# Reading the interface of a minibinder for Dester_0694

The target is the UPF0102 protein Dester_0694 from Desulfurobacteriaceae: MEESERKKKGELGEKIASRYLLKKGYFIIKKNYKSSFGEIDIIAFDETTKTLLFVEVRLRSENFQVNPLETVDYKKQERIRKTALKFLSKIKFPYESIRFDVIGIIDQKGKLKIDHVEDAF

The starting minibinder has 89 residues: MDEKLKRLREEYEERLDEILPEGILASAIRLNIIALLRGSFPKEFFIERGKDLIEQIVDLAEEEPSPENERTAKRAIKVLEAVIAELES

Folding the sequences together gives this model.
């Protein structure tokens, strides 16, 4: 896959996930937050529960079946956790809890299926 | 800048129910605007996030076109543009 095509797929996946989160009533705080430890695709906030969501977005091809119970590998989880701690150290606002979610997006012949795993890790 | 934000909260937080129509999409957008107005964020962050929310609302209305979604988008964008203009002045 060419780098330009991979970048376009990543941007499409994040756009789709952002739209889904907006429709659920979540406030998008930041996209593509980076630290020396790693990156977080989307940081969102649930105003009703005062929960910060740190979201990993995974775009899957139509000809590839991924086990829906499969989680983000442990090394990536660790990088995401460290990056989240960095984000929390830099901002203040009223939150009561944090959560790590995964949004899987499956593109099957132009039809999109969203699999939102709350509290994925 | 806190004084402008406090005034904007007072003006819009209760009025959003009058400004935005009923509906699931309108309710989700209302929650997003309220979260923006209640944040303790720098002015530049409010402006950046408000502009991004406008883009997302436009995209939503284009993806699911209907007279109701267009009305919801138009009213929500008007509120966000007013808030951003106040913060930039």
């Amino acid at each position: 896959m060419e780098e330009s095509e991979r970048k376009k797929k990543g941007e499409l996946g994040e756009k789709i996930a952002s739209r889904y989160l907006l429709k659920k009533g979540y406030f998008i705080i930041k996209k593509n937050y980076k630290s020396s430890f790693g990156e977080i695709d989307i940081i969102a906030f649930d105003e009703t529960t005062k929960t910060l969501l740190f979201v990993e977005v995974r775009l899957r091809s139509e000809n590839f079946q991924v086990n829906p119970l499969e989680t983000v590998d442990y090394k990536k989880q660790e990088r995401i956790r460290k990056t989240a701690l960095k984000f929390l150290s830099k901002i203040k606002f009223p939150y009561e809890s944090i959560r790590f979610d995964v949004i899987g997006i499956i593109d099957q012949k132009g039809k999109l299926k969203i699999d939102h795993v709350e509290d994925a890790f | 800048m806190d004084e402008k934000l406090k005034r904007l909260r007072e003006e819009y937080e209760e009025r959003l129910d009058e400004i935005l129509p009923e509906g699931i999409l309108a309710s989700a957008i209302r929650l997003n605007i309220i979260a923006l107005l209640r944040g303790s964020f720098p002015k530049e962050f409010f402006i950046e996030r408000g502009k991004d929310l406008i883009e997302q609302i436009v995209d939503l209305a284009e993806e699911e076109p209907s007279p109701e979604n267009e009305r919801t988008a138009k009213r929500a964008i008007k509120v966000l543009e007013a808030v951003i203009a106040e913060l930039e002045s």

The site spans a target helix (R19, L22, K23), a strand (F27, I29) and nearby loops (G25, E47, T48, F93). The binder faces it mainly with helices 2 and 3. All structures and binding changes here are computed predictions, not observations.

Each candidate makes replacements in the baseline, the best binder so far, and they carry forward only if it improves on that baseline.

## Helix 2 beside target K23

Problem: Is the binder predicted to bind better with A28→R?

Solution: No, far worse. Binder A28 rests against target K23, and with arginine no reliable complex emerges. A long, positive side chain probably suits neither the space nor the neighboring lysine.

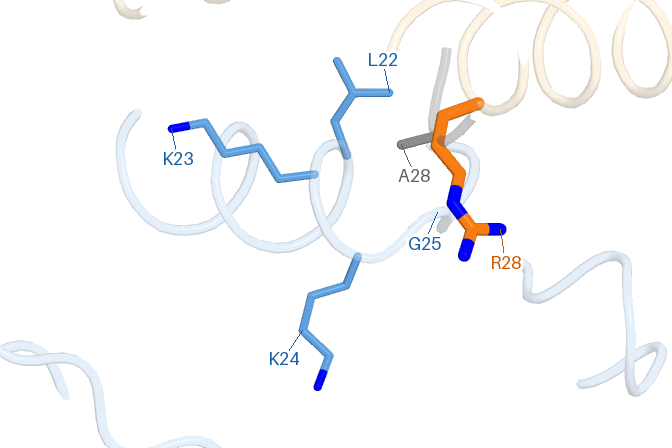
A28→R near target L22, K23 and G25, with the old side chain gray, the new one orange and target residues blue. Each close-up shows one of several predicted models, with close polar atoms joined by dashes; a bond that most other predictions lack is treated as absent in the text.

Problem: Do I24→E, A28→G and S40→D improve recognition of the target?

Solution: No; predicted recognition is about the same, so the baseline stays. Binder E24 reaches target K23, where isoleucine had no steady partner, and D40 meets target P94. Glycine, lacking alanine's methyl group, only grazes K23. Gains and losses may cancel.

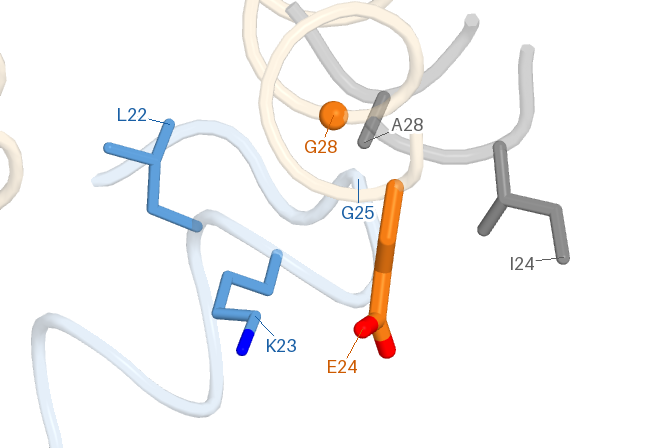
A28→G and I24→E beside target L22, K23 and G25.

## The face over target L22, F27 and I29

Problem: Make a call on L53→K: keep, cut, or indifferent?

Solution: Cut; predicted binding worsens sharply. Binder L53 only brushes target L22, yet the lysine candidate cannot be placed with confidence. So slight a contact explains little, though burying a charge may be costly.

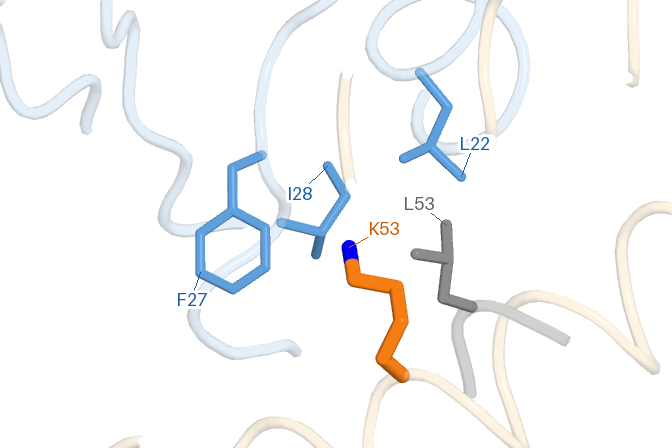
L53→K near target L22, F27 and I28.

Problem: Does the binder bind better with N32→D, F41→V and L53→F?

Solution: No, it is predicted to bind far worse. Binder N32 touches target L22 and F27 and hydrogen-bonds to the Y26 backbone, while binder F41 meets target F93. Aspartate lacks asparagine's donor group, valine shortens reach and phenylalanine adds bulk. Any of these could explain why the docking becomes uncertain.

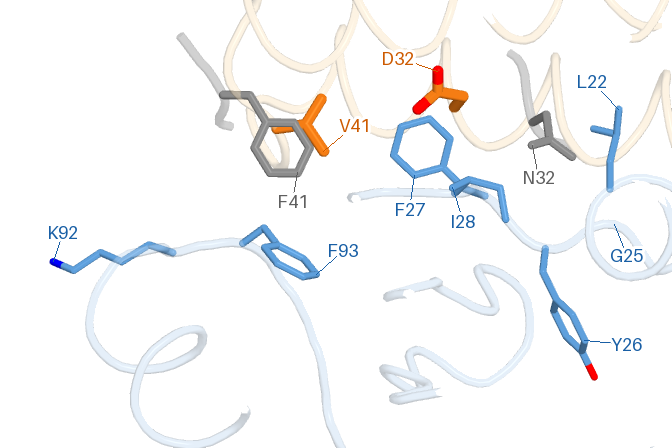
N32→D and F41→V overlaid on the baseline pose, near target Y26, F27 and F93.

Problem: Do A35→N, F45→V and Q56→D confer improved recognition?

Solution: No, modelled recognition falls steeply. Binder A35, F45 and Q56 lie against target F27, I29 and L22 respectively, and the candidate has no dependable fit. Those nonpolar partners plausibly suffer from more polar neighbors and less cover.

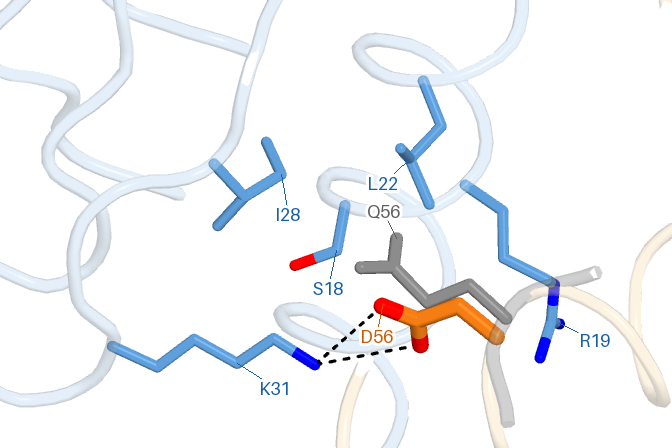
Q56→D among target S18, R19 and L22.

Problem: Keep, cut, or indifferent for F41→Y, R49→L and E63→K?

Solution: Cut; expected binding is much weaker. In the baseline, binder R49 hydrogen-bonds to the backbone of target I29, and binder E63 forms a salt bridge with target R19. Lysine could turn that attraction into repulsion, but with three replacements and no trustworthy structure, the cause stays open.

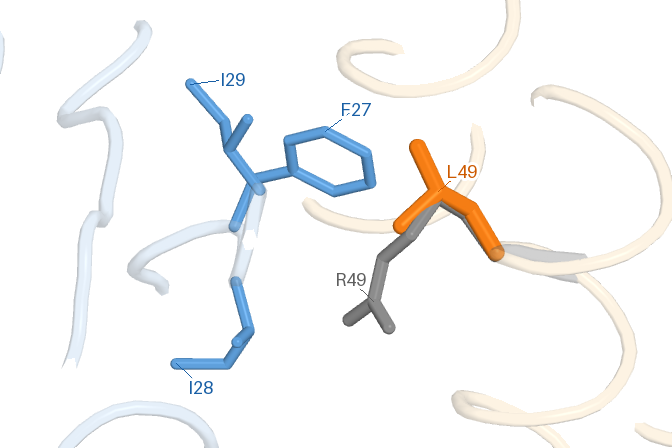
R49→L overlaid on the baseline pose, beside target F27, I28 and I29.

Problem: Is binding better with L31→M and F45→V?

Solution: No, the prediction is far worse. Binder L31 sits against target G25 and T48, and binder F45 covers target I29. As in the earlier candidate with V45, no clear arrangement emerges, which casts suspicion on losing the ring without isolating it.

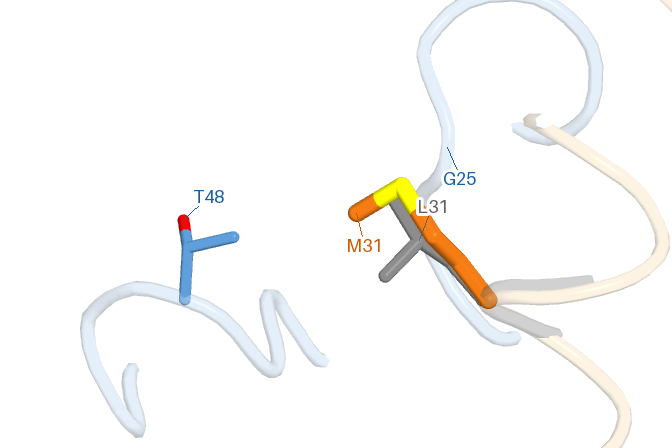
L31→M beside target G25 and T48.

Problem: Does recognition improve with L31→S, N32→Q and L60→R?

Solution: No, computed recognition worsens greatly. Binder L60 nestles among target R19, L22 and K23, where arginine would face two positive residues. Serine also removes nonpolar surface, and glutamine moves a hydrogen-bonding amide outward. These remain inferences, since the candidate's placement is unresolved.

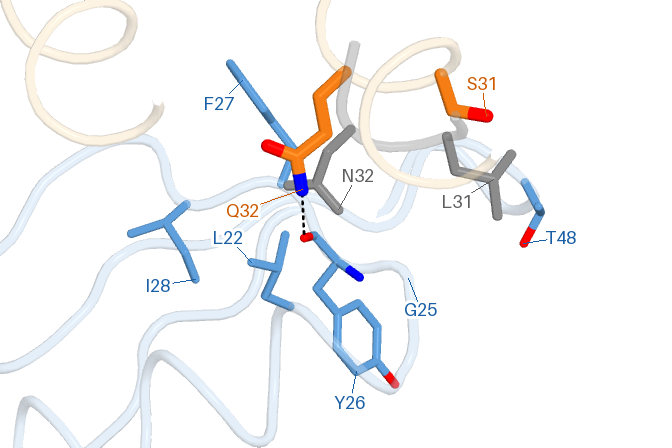
N32→Q and L31→S near target G25, Y26, F27 and T48.

Problem: What is your call on N32→Y, F41→L and E63→Q?

Solution: Cut; predicted binding drops heavily. No convincing complex forms. Tyrosine may crowd the spot beside target L22 and F27, leucine offers target F93 no aromatic partner, and glutamine cannot keep the salt bridge to target R19.

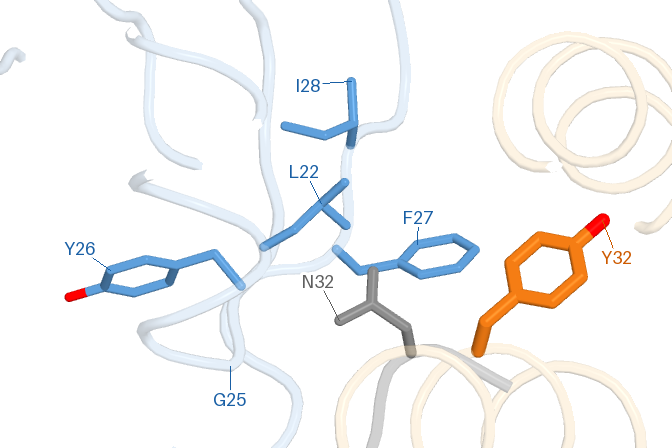
N32→Y near target L22, Y26 and F27.

## The binder loop and the rim of the site

Problem: Does the binder bind better with I24→E and S40→D?

Solution: Yes, it is predicted to bind better, and this becomes the baseline. Binder S40 only skims target K92, whereas D40 settles against it, a sensible match of charges. Binder L31 also gains contact with target E47. Position 24 has no steady partner before or after, but neither replacement is tested alone. The same pair with A28→G is flat, so glycine appears to cost something in this setting.

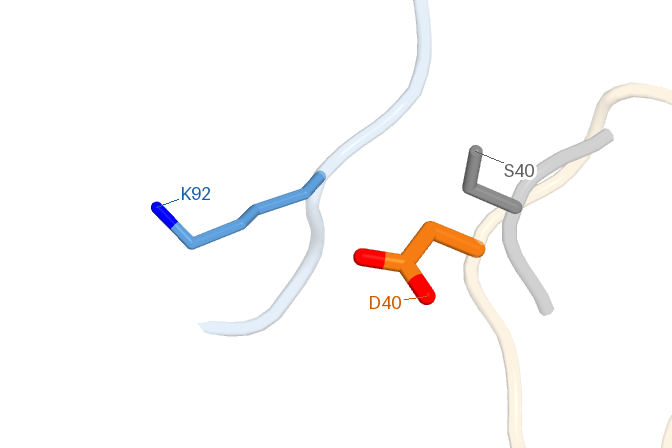
S40→D beside target K92.

Problem: Does A28→Y confer improved recognition?

Solution: No, predicted recognition is much poorer. Alanine fits against target K23, while tyrosine leaves the binding mode undefined. With both arginine and uncharged tyrosine faring badly, size is the likely shared problem.

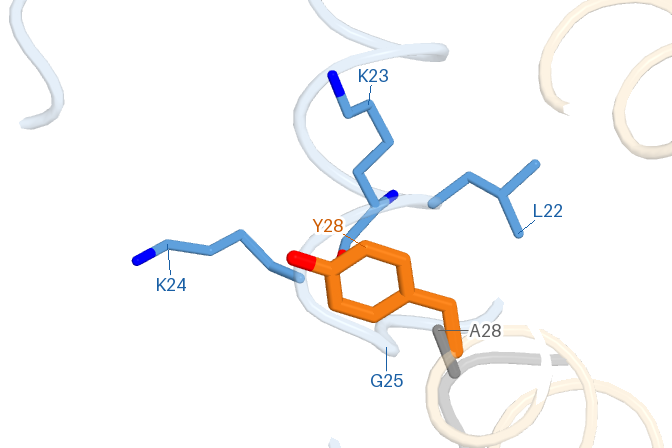
A28→Y overlaid on the baseline pose, near target L22, K23 and G25.

Problem: Would you keep F41→M with E63→K?

Solution: Cut; modelled binding is far weaker. Binder F41 now touches target I29 and F93, and binder E63 still pairs with target R19. The candidate finds no settled position, perhaps through loss of the ring, reversal of the charge, or both.

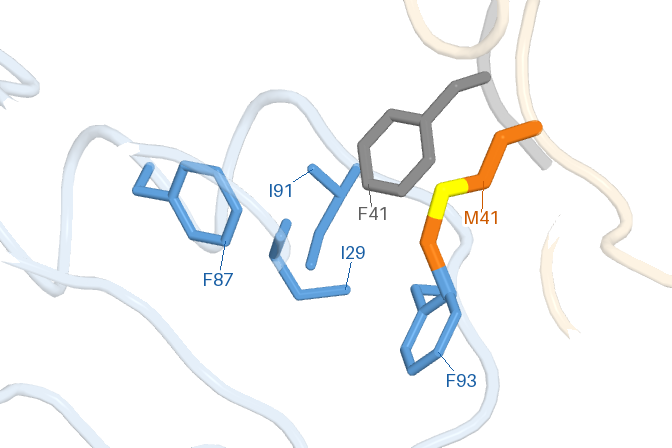
F41→M among target I29, F87, I91 and F93.

## Helix 3 along the target helix and strand

Problem: Is binding better with Q56→M and L60→H?

Solution: No, it is expected to be far worse. Binder Q56 and L60 both touch target L22, and their replacements yield no credible docking. Histidine's polar ring may fit poorly in leucine's place, although methionine could share the blame.

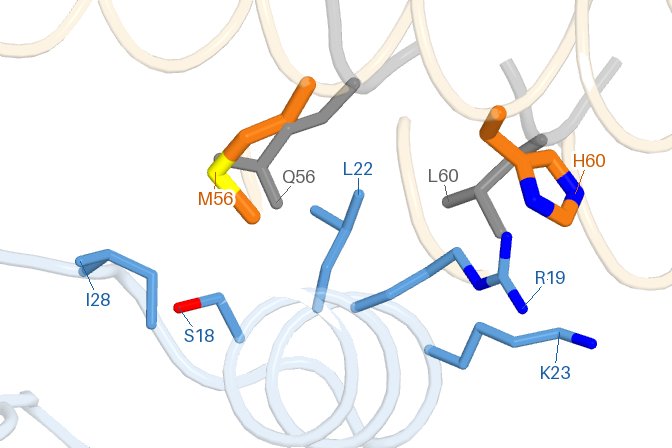
Q56→M and L60→H near target S18, R19, L22 and K23.

Problem: Does F45→K improve recognition?

Solution: No, computed recognition deteriorates badly. Binder F45 covers target I29, and with lysine the complex becomes uncertain. Together with the valine candidates, this single replacement suggests a need for a large nonpolar side chain.

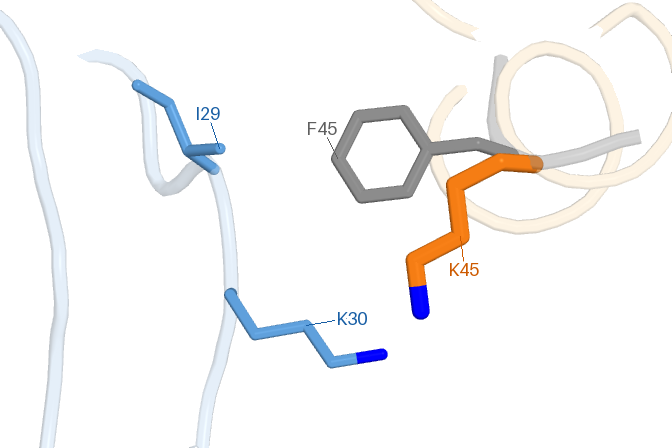
F45→K overlaid on the baseline pose, beside target I29 and K30.

Problem: Keep, cut, or indifferent for L60→V?

Solution: Keep; predicted binding improves greatly, and V60 joins the baseline. Valine touches the same target residues as leucine, R19, L22 and K23, while binder D40 loses its contact with target K92. The contacts therefore do not explain the gain. A compact nonpolar group may simply seat better against the target helix.

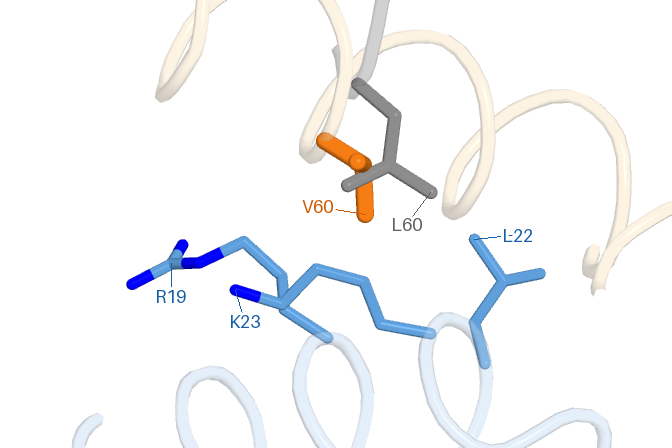
L60→V among target R19, L22 and K23.

Problem: Does the binder bind better with A28→G, R49→L and T72→S?

Solution: Yes, the prediction is better, and all three carry forward. Binder L49 keeps arginine's contacts with target F27 and I29, a natural setting for leucine. G28 only skims the target, and position 72 still has no steady contact. Binder L25 and N32 gain contact with target L22, Q56 gains a hydrogen bond to the backbone of target S18, and binder D52 loses a salt bridge to target K31. No single replacement can take the credit.

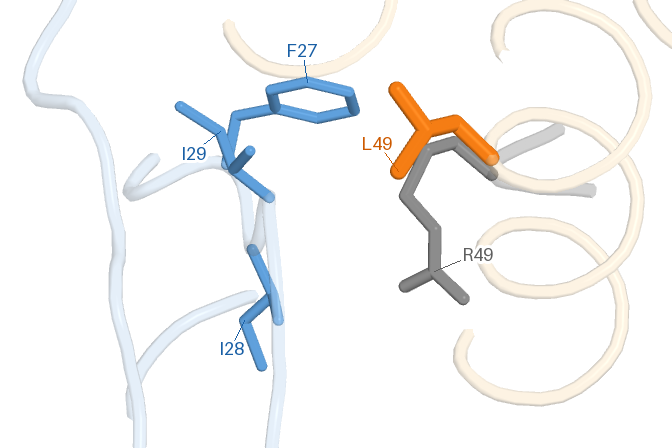
R49→L beside target F27, I28 and I29.

## The charged edges

Problem: Do N32→A, F45→Y and D59→R confer improved recognition?

Solution: No, predicted recognition worsens sharply. Binder A32 keeps target F27 but loses L22, and Y45 trades packing against target I29 for a hydrogen bond to its backbone. Binder R59 gives up aspartate's salt bridge to target R19 and sits near target K15, probably repelling it. Binder Q56 also loses its hydrogen bonds to target S18.

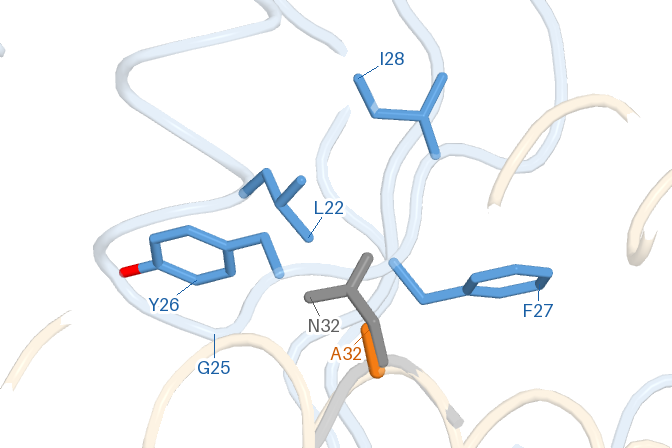
N32→A near target L22, Y26 and F27.

Problem: Make a call on R38→K: keep, cut, or indifferent?

Solution: Cut; modelled binding is much worse. Binder R38 forms a salt bridge with target E47 despite lying near target K50, whereas lysine hardly reaches E47. Farther off, binder Q56 loses its contacts with target S18 and L22. Since the charge is unchanged, arginine's length and broad guanidinium group probably matter.

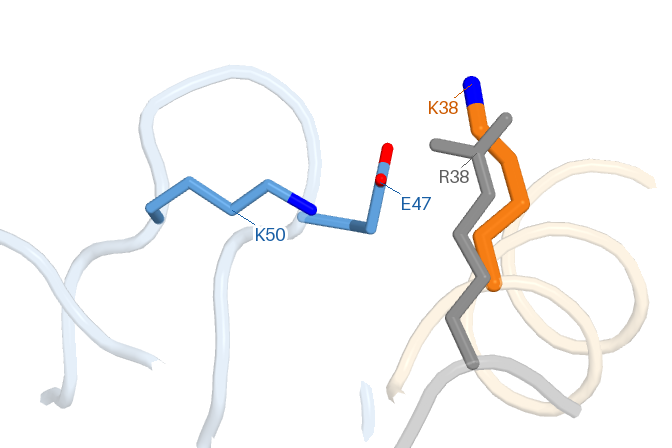
R38→K beside target E47 and K50.

## The whole interface

The best design carries I24→E, A28→G, S40→D, R49→L, L60→V and T72→S, and is predicted to bind far better than the start.

Its sequence is: MDEKLKRLREEYEERLDEILPEGELASGIRLNIIALLRGDFPKEFFIELGKDLIEQIVDVAEEEPSPENERSAKRAIKVLEAVIAELES

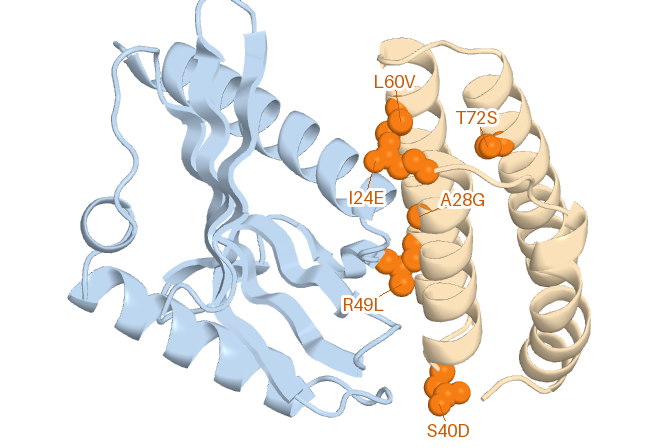
The final complex, with the target pale blue, the binder pale orange and side chains that differ from the start as orange spheres.

The predictions favor a largely nonpolar center, with binder A35, L36, F41, F45 and L49 covering target F27, I29 and F93, and binder L25 and N32 meeting target L22. Single replacements support phenylalanine over lysine at 45, leucine over lysine at 53, compact valine over leucine at 60, and a small residue at 28.

Around that center, they favor acidic binder residues at 59, 63 and 64 facing target K15, R19 and K23, glutamine at 56 for target S18, and arginine at 38 for target E47. They disfavor bulk at 28 and lysine at 38. Positive charge at 59, 60 or 63 also looks best avoided, though that evidence comes only from combined replacements.